Interviewer: The target is a minor tail protein, possibly just one domain of it: MSTAMAPATVGSILTTVEDLDALPVGTIVLGDPEGTHSYEDNRQLALQKRSDGDSPAYWFPSWDTDIFNAIASDEAVERFHLGPFQVLWLPPAG

The starting binder is this nanobody: QVQLVESGGGLVQAGGSLRLSCAASGSSGRFINMGWYRQAPGKQRDFLAVITDDGRTIYADSVKGRFTISRDNAKNTAYLQMNSLKVEDTAVYYCAAKLSVTDPNNYWGQGTQVTVSS

Predicted structure:
Amino acid sequence: MSTAMAPATVGSILTTVEDLDALPVGTIVLGDPEGTHSYEDNRQLALQKRSDGDSPAYWFPSWDTDIFNAIASDEAVERFHLGPFQVLWLPPAG
Amino acid sequence: QVQLVESGGGLVQAGGSLRLSCAASGSSGRFINMGWYRQAPGKQRDFLAVITDDGRTIYADSVKGRFTISRDNAKNTAYLQMNSLKVEDTAVYYCAAKLSVTDPNNYWGQGTQVTVSS
């Protein structure tokens, strides 16, 4: 059973589904922050976590918030191999 | 050259059902997302449903429970089963598909007309 993790901060490098799921709605991350992926289709993609209230939160590419393009955290990590992820921005605490 | 061809549209009475198909060709790889939108005259194009190649689905609230999206990855084909159709469902239905998460463009079909009469 996983224990609570230290809160992410701007600049944190995250690699797991659990890490992404723990980030607050509104967070912006950069996948592949060092530009090491060989394919343009998973290289250096900026994503923002969004939710419309009743749905699970999803990650969206920086150019489009259409739900058609929603990416679940497990897809970002395990399906599309977009990681590692660097936190670029965190929403303000309440 | 990627092409999406919708079929299955037509005239149907309210309460009836239709099944739309979208056959995609011209790509050697799988489409990561396939989905459906519709546009009635004078209105914005509305998202209806999307399905990923591993089967995750998302539906617009207006069609949840009445419409079901599915896909056959071997045929690169998506389907939209539309039940309990209402006059308000009258629109041109468009298939959309995406090859890559980093591609800002979707591919679109030409559309198929669905007309629901009372």

How does it sit?

Designer: The structures and outcomes described here are a model's predictions, plausible but never measured. Numbering runs sequentially along each chain, without an antibody scheme.

The binder's Asn33, Tyr37, Phe47, Val50, Ala96 and Asn106 surround target Phe68. In CDR2, Asp53 forms a salt bridge with target Arg79, and Arg56 with target Glu75. In CDR3, Val101 rests against target Leu45, Ile71 and Phe80. This design is our first reference.

Interviewer: Is predicted binding gained or reduced with Val101→Met and Asn106→Ser in the binder?

Designer: Greatly reduced. Met101 trades target Leu45 for Leu82, and the shorter Ser106 only grazes target Phe68. Either could loosen the fit of CDR3.

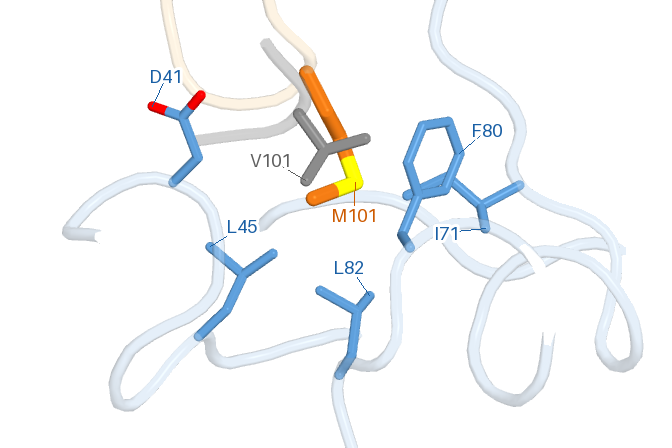
Val101→Met near target Leu45, Ile71, Phe80 and Leu82, with the old side chain gray, the new one orange and target residues blue. Here and below, any dashes link polar atoms that lie close in one sampled model; the discussion ignores those that don't recur across predictions.

Interviewer: Weaker or stronger: the mutant with Arg56→Glu, Ser100→Phe and Asp103→Glu?

Designer: Much weaker, by prediction. Arg56 touched target Tyr58, hydrogen-bonded to the Ala70 backbone and paired with Glu75. Glu56 keeps none of this, and acid facing acid probably outweighs Phe100's added contact with target Asp41. Position 103 stays peripheral.

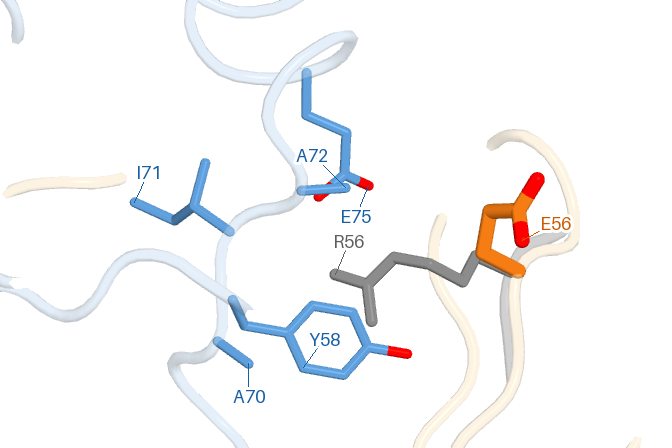
Arg56→Glu with target Tyr58, Ala70 and Glu75.

Interviewer: Describe the change in predicted affinity from Arg56→Lys, Ile58→Val and Ser100→Asn.

Designer: It falls. Lys56 pairs with target Asp74 but gives up arginine's contacts, so charge alone seems insufficient. The smaller Val58 loses target Tyr58 and scarcely reaches Ile67, while Asn100 meets target Asp41.

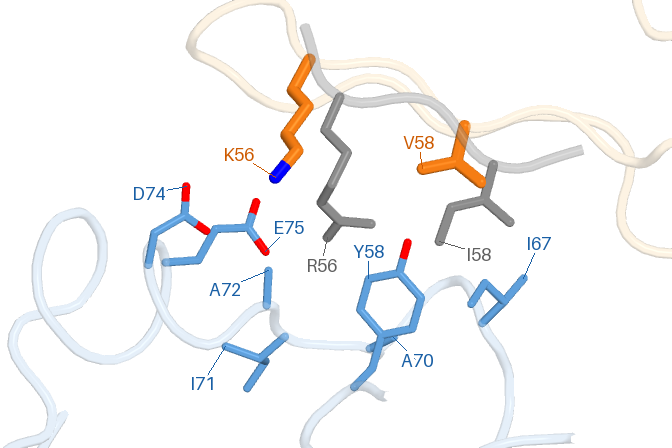
Arg56→Lys and Ile58→Val with target Tyr58, Ile67, Asp74 and Glu75.

Interviewer: Is the Met34→Leu, Asp53→Gly mutant predicted to bind more strongly?

Designer: No, far more weakly. Position 34, in CDR1, only brushes target Phe68 either way. Glycine removes the salt bridge to target Arg79, the likelier cause.

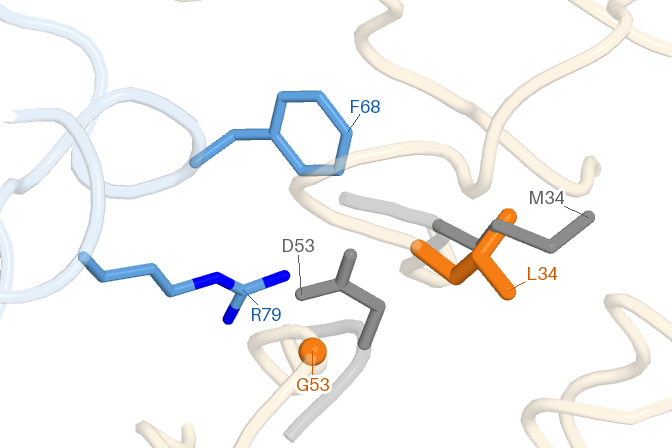
Asp53→Gly and Met34→Leu with target Phe68 and Arg79.

Interviewer: Briefly: Gly35→Val, Asp54→Tyr and Ile58→Val, and binding?

Designer: They severely impair predicted binding. The model finds no reliable placement, so there are no new contacts to read. Gly35 lies beside target Phe68, where a side chain might crowd the interface.

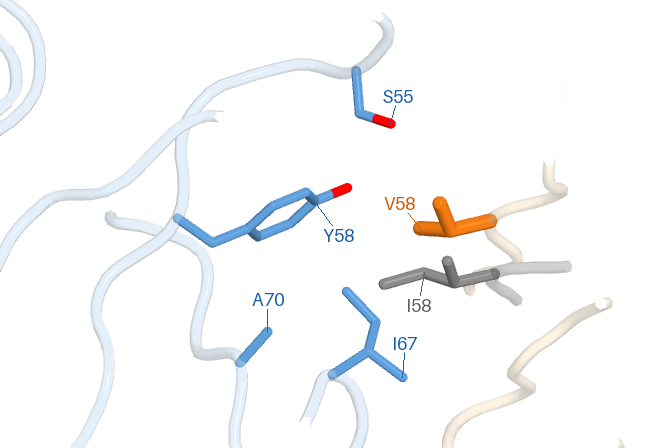
Ile58→Val with target Tyr58 and Ile67.

Interviewer: My colleague expects Asp53→Trp with Asp54→Gly to bind more poorly than the reference. Do you?

Designer: Yes, much more poorly in the model. Trp53 lies against target Arg79 but cannot form a salt bridge, and Gly54 hardly reaches that arginine. The binder's Arg56 also loses target Tyr58 and Ala70.

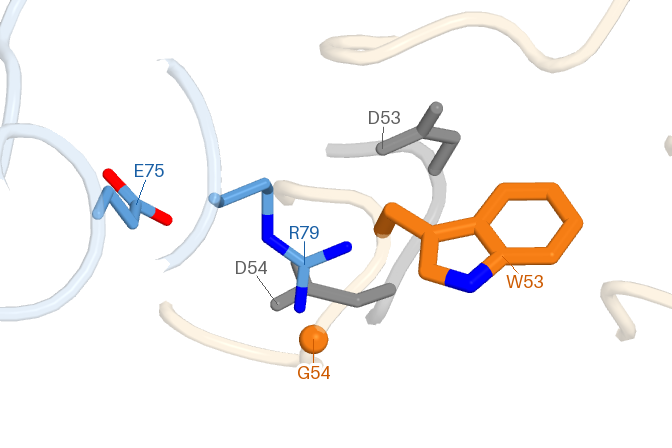
Asp54→Gly and Asp53→Trp with target Glu75 and Arg79.

Interviewer: Do Gly35→Ser, Asp54→Glu and Thr102→Ile gain or reduce predicted binding?

Designer: They reduce it sharply, leaving no trustworthy pose. Thr102 hydrogen-bonded to the backbone of target Glu40 and Asp41, and isoleucine lacks its hydroxyl. Glu54 keeps an acid near target Glu75, and position 35 again gains a side chain. Any could contribute.

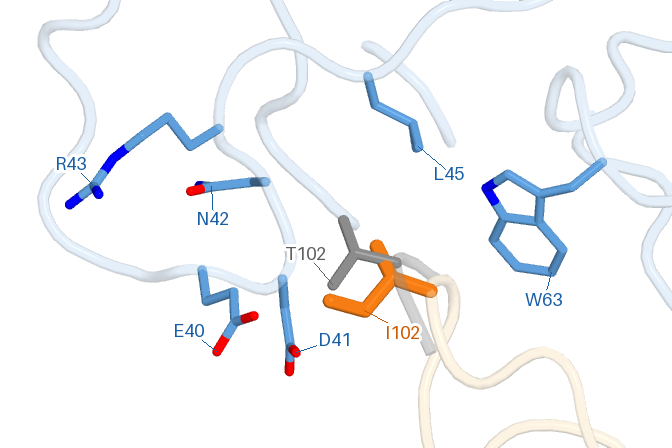
Thr102→Ile with target Glu40, Asp41 and Leu45.

Interviewer: Weaker or stronger with Arg30→Leu, Arg56→Lys and Asp103→Thr?

Designer: The prediction is weaker. Leu30, in CDR1, removes a positive charge near target Arg79, and Thr103 remains marginal. Lys56 again swaps arginine's contacts for target Asp74, which may be the cost.

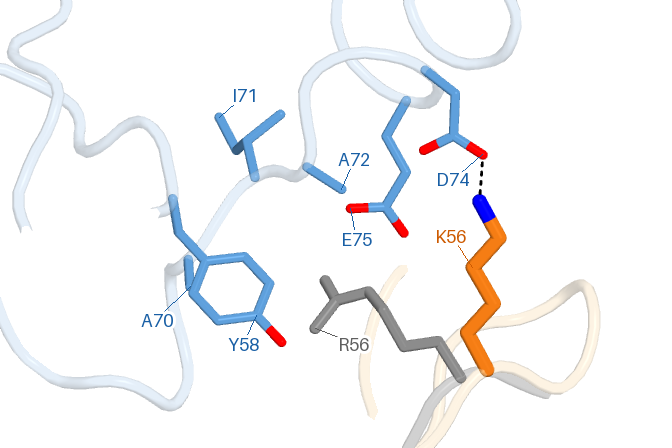
Arg56→Lys with target Tyr58, Ala70, Asp74 and Glu75.

Interviewer: How does predicted affinity change with Asp54→Val, Arg56→Lys and Ile58→Leu?

Designer: It drops. Val54 sheds the repulsion from target Glu75 but makes no lasting contact. Lys56 turns to target Asp74, and Leu58 keeps only target Ile67, so neither holds target Tyr58.

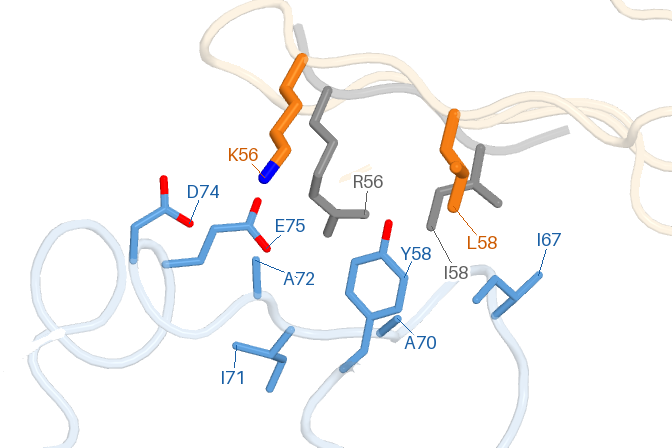
Arg56→Lys and Ile58→Leu with target Tyr58, Ile67 and Asp74.

Interviewer: Should Arg56→Tyr, Ile58→Leu and Ser100→Arg bind more strongly?

Designer: No, predicted binding is far weaker, and the placement is uncertain. Tyrosine cannot replace the salt bridge to target Glu75, although the other mutations may share the blame.

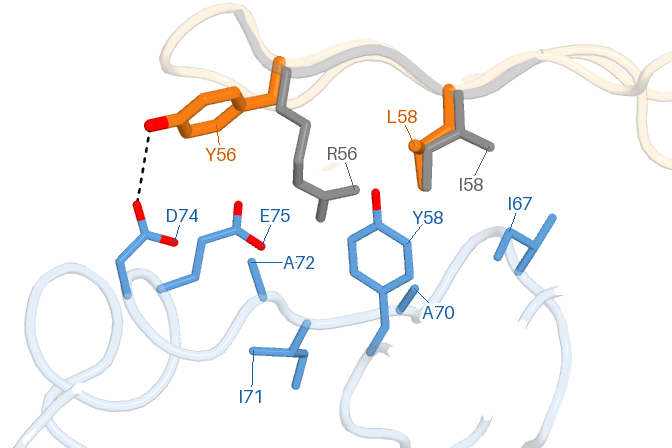
Arg56→Tyr and Ile58→Leu with target Tyr58, Ile67 and Glu75.

Interviewer: In brief, what do Ile58→Glu, Ser100→Phe and Pro104→Arg do?

Designer: They improve predicted binding, and this mutant becomes the reference. Glu58 keeps isoleucine's contacts and adds a hydrogen bond to target Tyr58. Phe100 covers target Asp41, Arg104 lies against target Trp63, and the binder's Lys98 bonds to target Asn69. Arginine suits aromatic rings and acidic surfaces, but no mutation is isolated here.

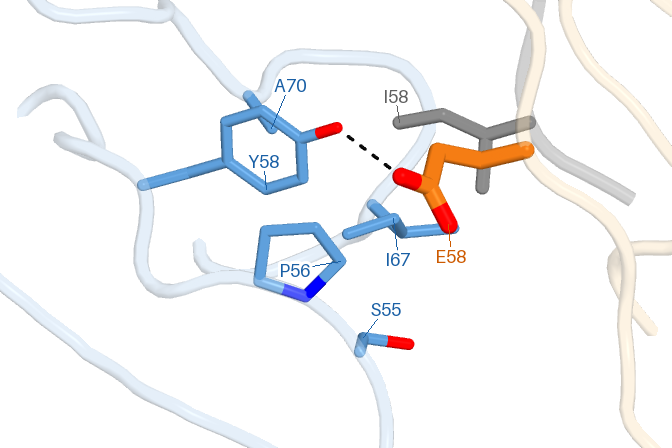
Ile58→Glu with target Tyr58 and Ile67.

Interviewer: Is my colleague right that Arg104→Tyr with Asn106→Ile binds worse than the reference?

Designer: The predictions agree. Position 104 still touches target Trp63, and 106 still touches target Phe68, so contacts don't explain the loss. The missing positive charge might matter.

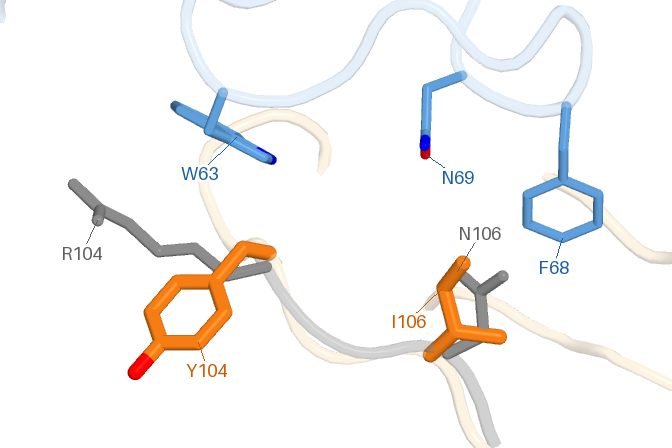
Asn106→Ile and Arg104→Tyr with target Trp63 and Phe68.

Interviewer: Is binding gained or reduced with Asp53→His, Val101→Gly and Asn106→Thr?

Designer: Heavily reduced in the model, with no dependable pose. The mutant removes both the acid facing target Arg79 and the side chain meeting target Leu45, Ile71, Phe80 and Leu82, plausibly two anchors at once.

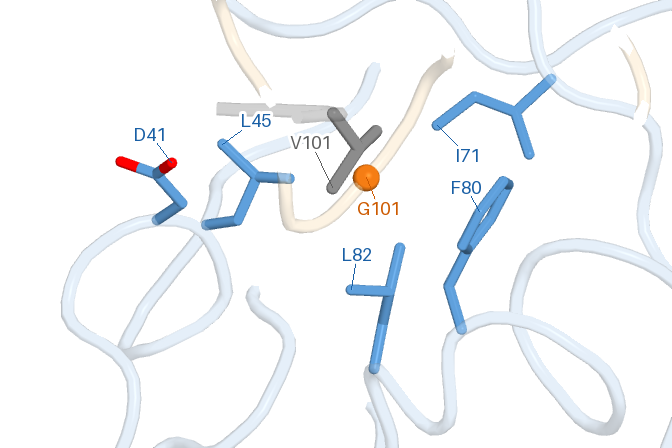
Val101→Gly with target Leu45, Ile71, Phe80 and Leu82.

Interviewer: Weaker or stronger with Thr52→His and Val101→Asn?

Designer: Weaker, as modelled. His52 gains a hydrogen bond to target Glu75, but neighbouring Arg56 loses target Tyr58 and Ala70. Asn101 loses target Leu45 and Leu82, and its polar amide probably suits that greasy patch poorly.

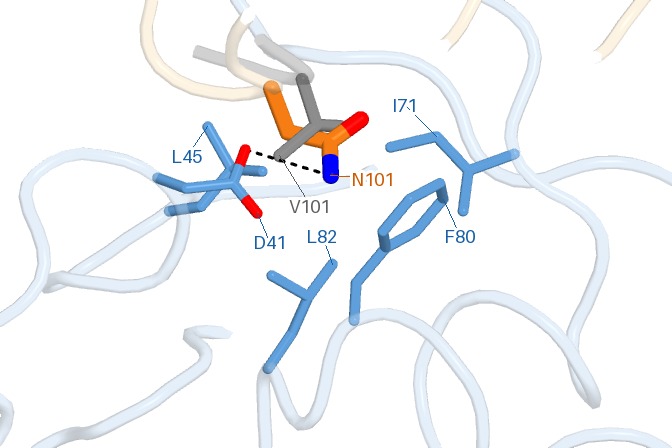
Val101→Asn with target Leu45, Ile71, Phe80 and Leu82.

Interviewer: Describe the change in predicted affinity from Ser28→Ile, Asn33→Arg and Asp54→Arg.

Designer: It rises, giving a new reference. Asp54 paired with target Arg79 but sat near Glu75. Arg54 instead forms salt bridges with target Asp74 and Glu78 and bonds to the Asp74 backbone. Arg33 adds target Glu75 and the Ala70 backbone, while Ile28 makes no steady contact. Positive charge appears to suit this acidic helix.

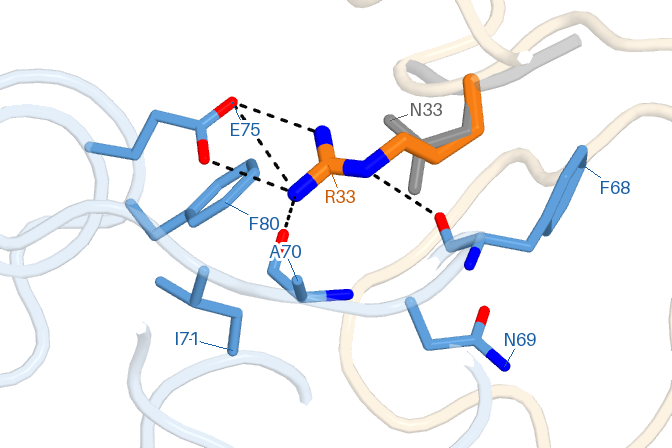
Asn33→Arg with target Phe68, Ala70 and Glu75.

Interviewer: Is the mutant with Arg33→Asn and Glu58→Ile predicted to bind more strongly?

Designer: Yes, and it becomes the reference. Both mutations restore starting residues. Asn33 keeps its bond to the target Phe68 backbone, and Ile58 still meets target Tyr58 and Ile67. Arg33's salt bridge goes, but the binder's Thr52 and Arg56 engage target Glu75 more closely. So the earlier gains need not have come from Arg33 or Glu58.

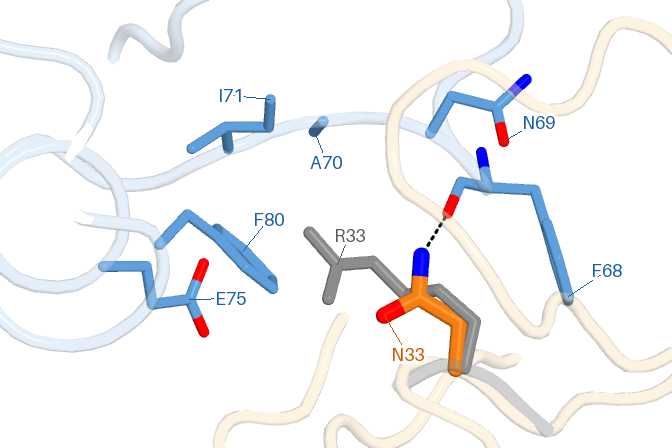
Arg33→Asn with target Phe68, Ala70 and Glu75.

Interviewer: Briefly: Asn33→Tyr and Thr52→Met?

Designer: They impair predicted binding. Tyr33 bonds to the backbone of target Ala70 instead of Phe68, and Met52 reaches target Phe80 but loses the hydrogen bond to Glu75. Arg54 loses both salt bridges, suggesting that the added bulk shifts CDR2.

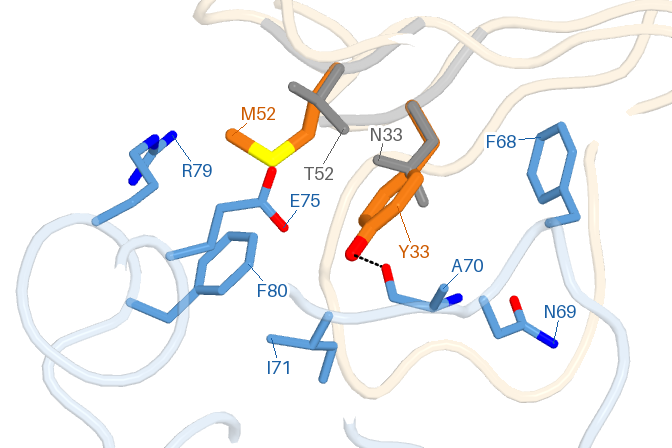
Asn33→Tyr and Thr52→Met with target Phe68, Ala70, Glu75 and Phe80.

Interviewer: Which design is best overall?

Designer: The current reference: QVQLVESGGGLVQAGGSLRLSCAASGSIGRFINMGWYRQAPGKQRDFLAVITDRGRTIYADSVKGRFTISRDNAKNTAYLQMNSLKVEDTAVYYCAAKLFVTDRNNYWGQGTQVTVSS

It carries Ser28→Ile, Asp54→Arg, Ser100→Phe and Pro104→Arg. It is predicted to bind far better than the start, with a confidently modelled interface.

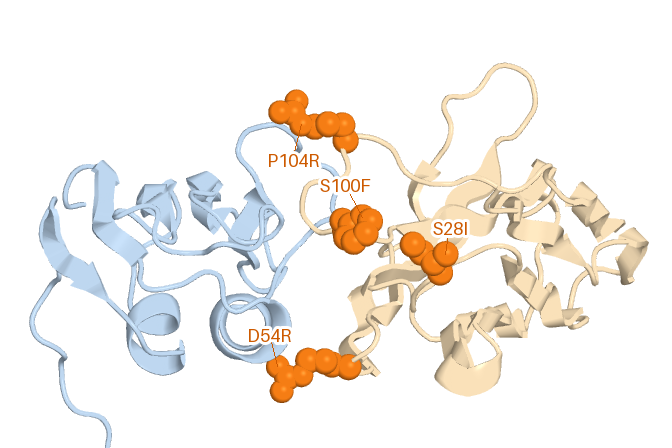
The whole final complex, target pale blue and binder pale orange, with side chains that differ from the start as orange spheres.

Interviewer: What does this target want from a binder?

Designer: The predictions favor enclosing target Phe68 with the binder's Asn33, Tyr37, Phe47, Val50, Ala96 and Asn106. They favor matched charges in CDR2: Asp53 for target Arg79, Arg54 for target Asp74 and Glu78, and Arg56 for target Glu75, which Thr52 also hydrogen-bonds. Hydrophobic Ile58 suits target Tyr58 and Ile67. In CDR3, they favor compact, nonpolar Val101 by target Phe80, Phe100 and hydrogen-bonding Thr102 by target Asp41, and Arg104 by target Trp63.

They argue against a side chain at binder position 35, bulk at 52, or replacing Asp53, Arg56 or Val101, even with something similar. Every mutant changes several residues, so each preference remains an inference.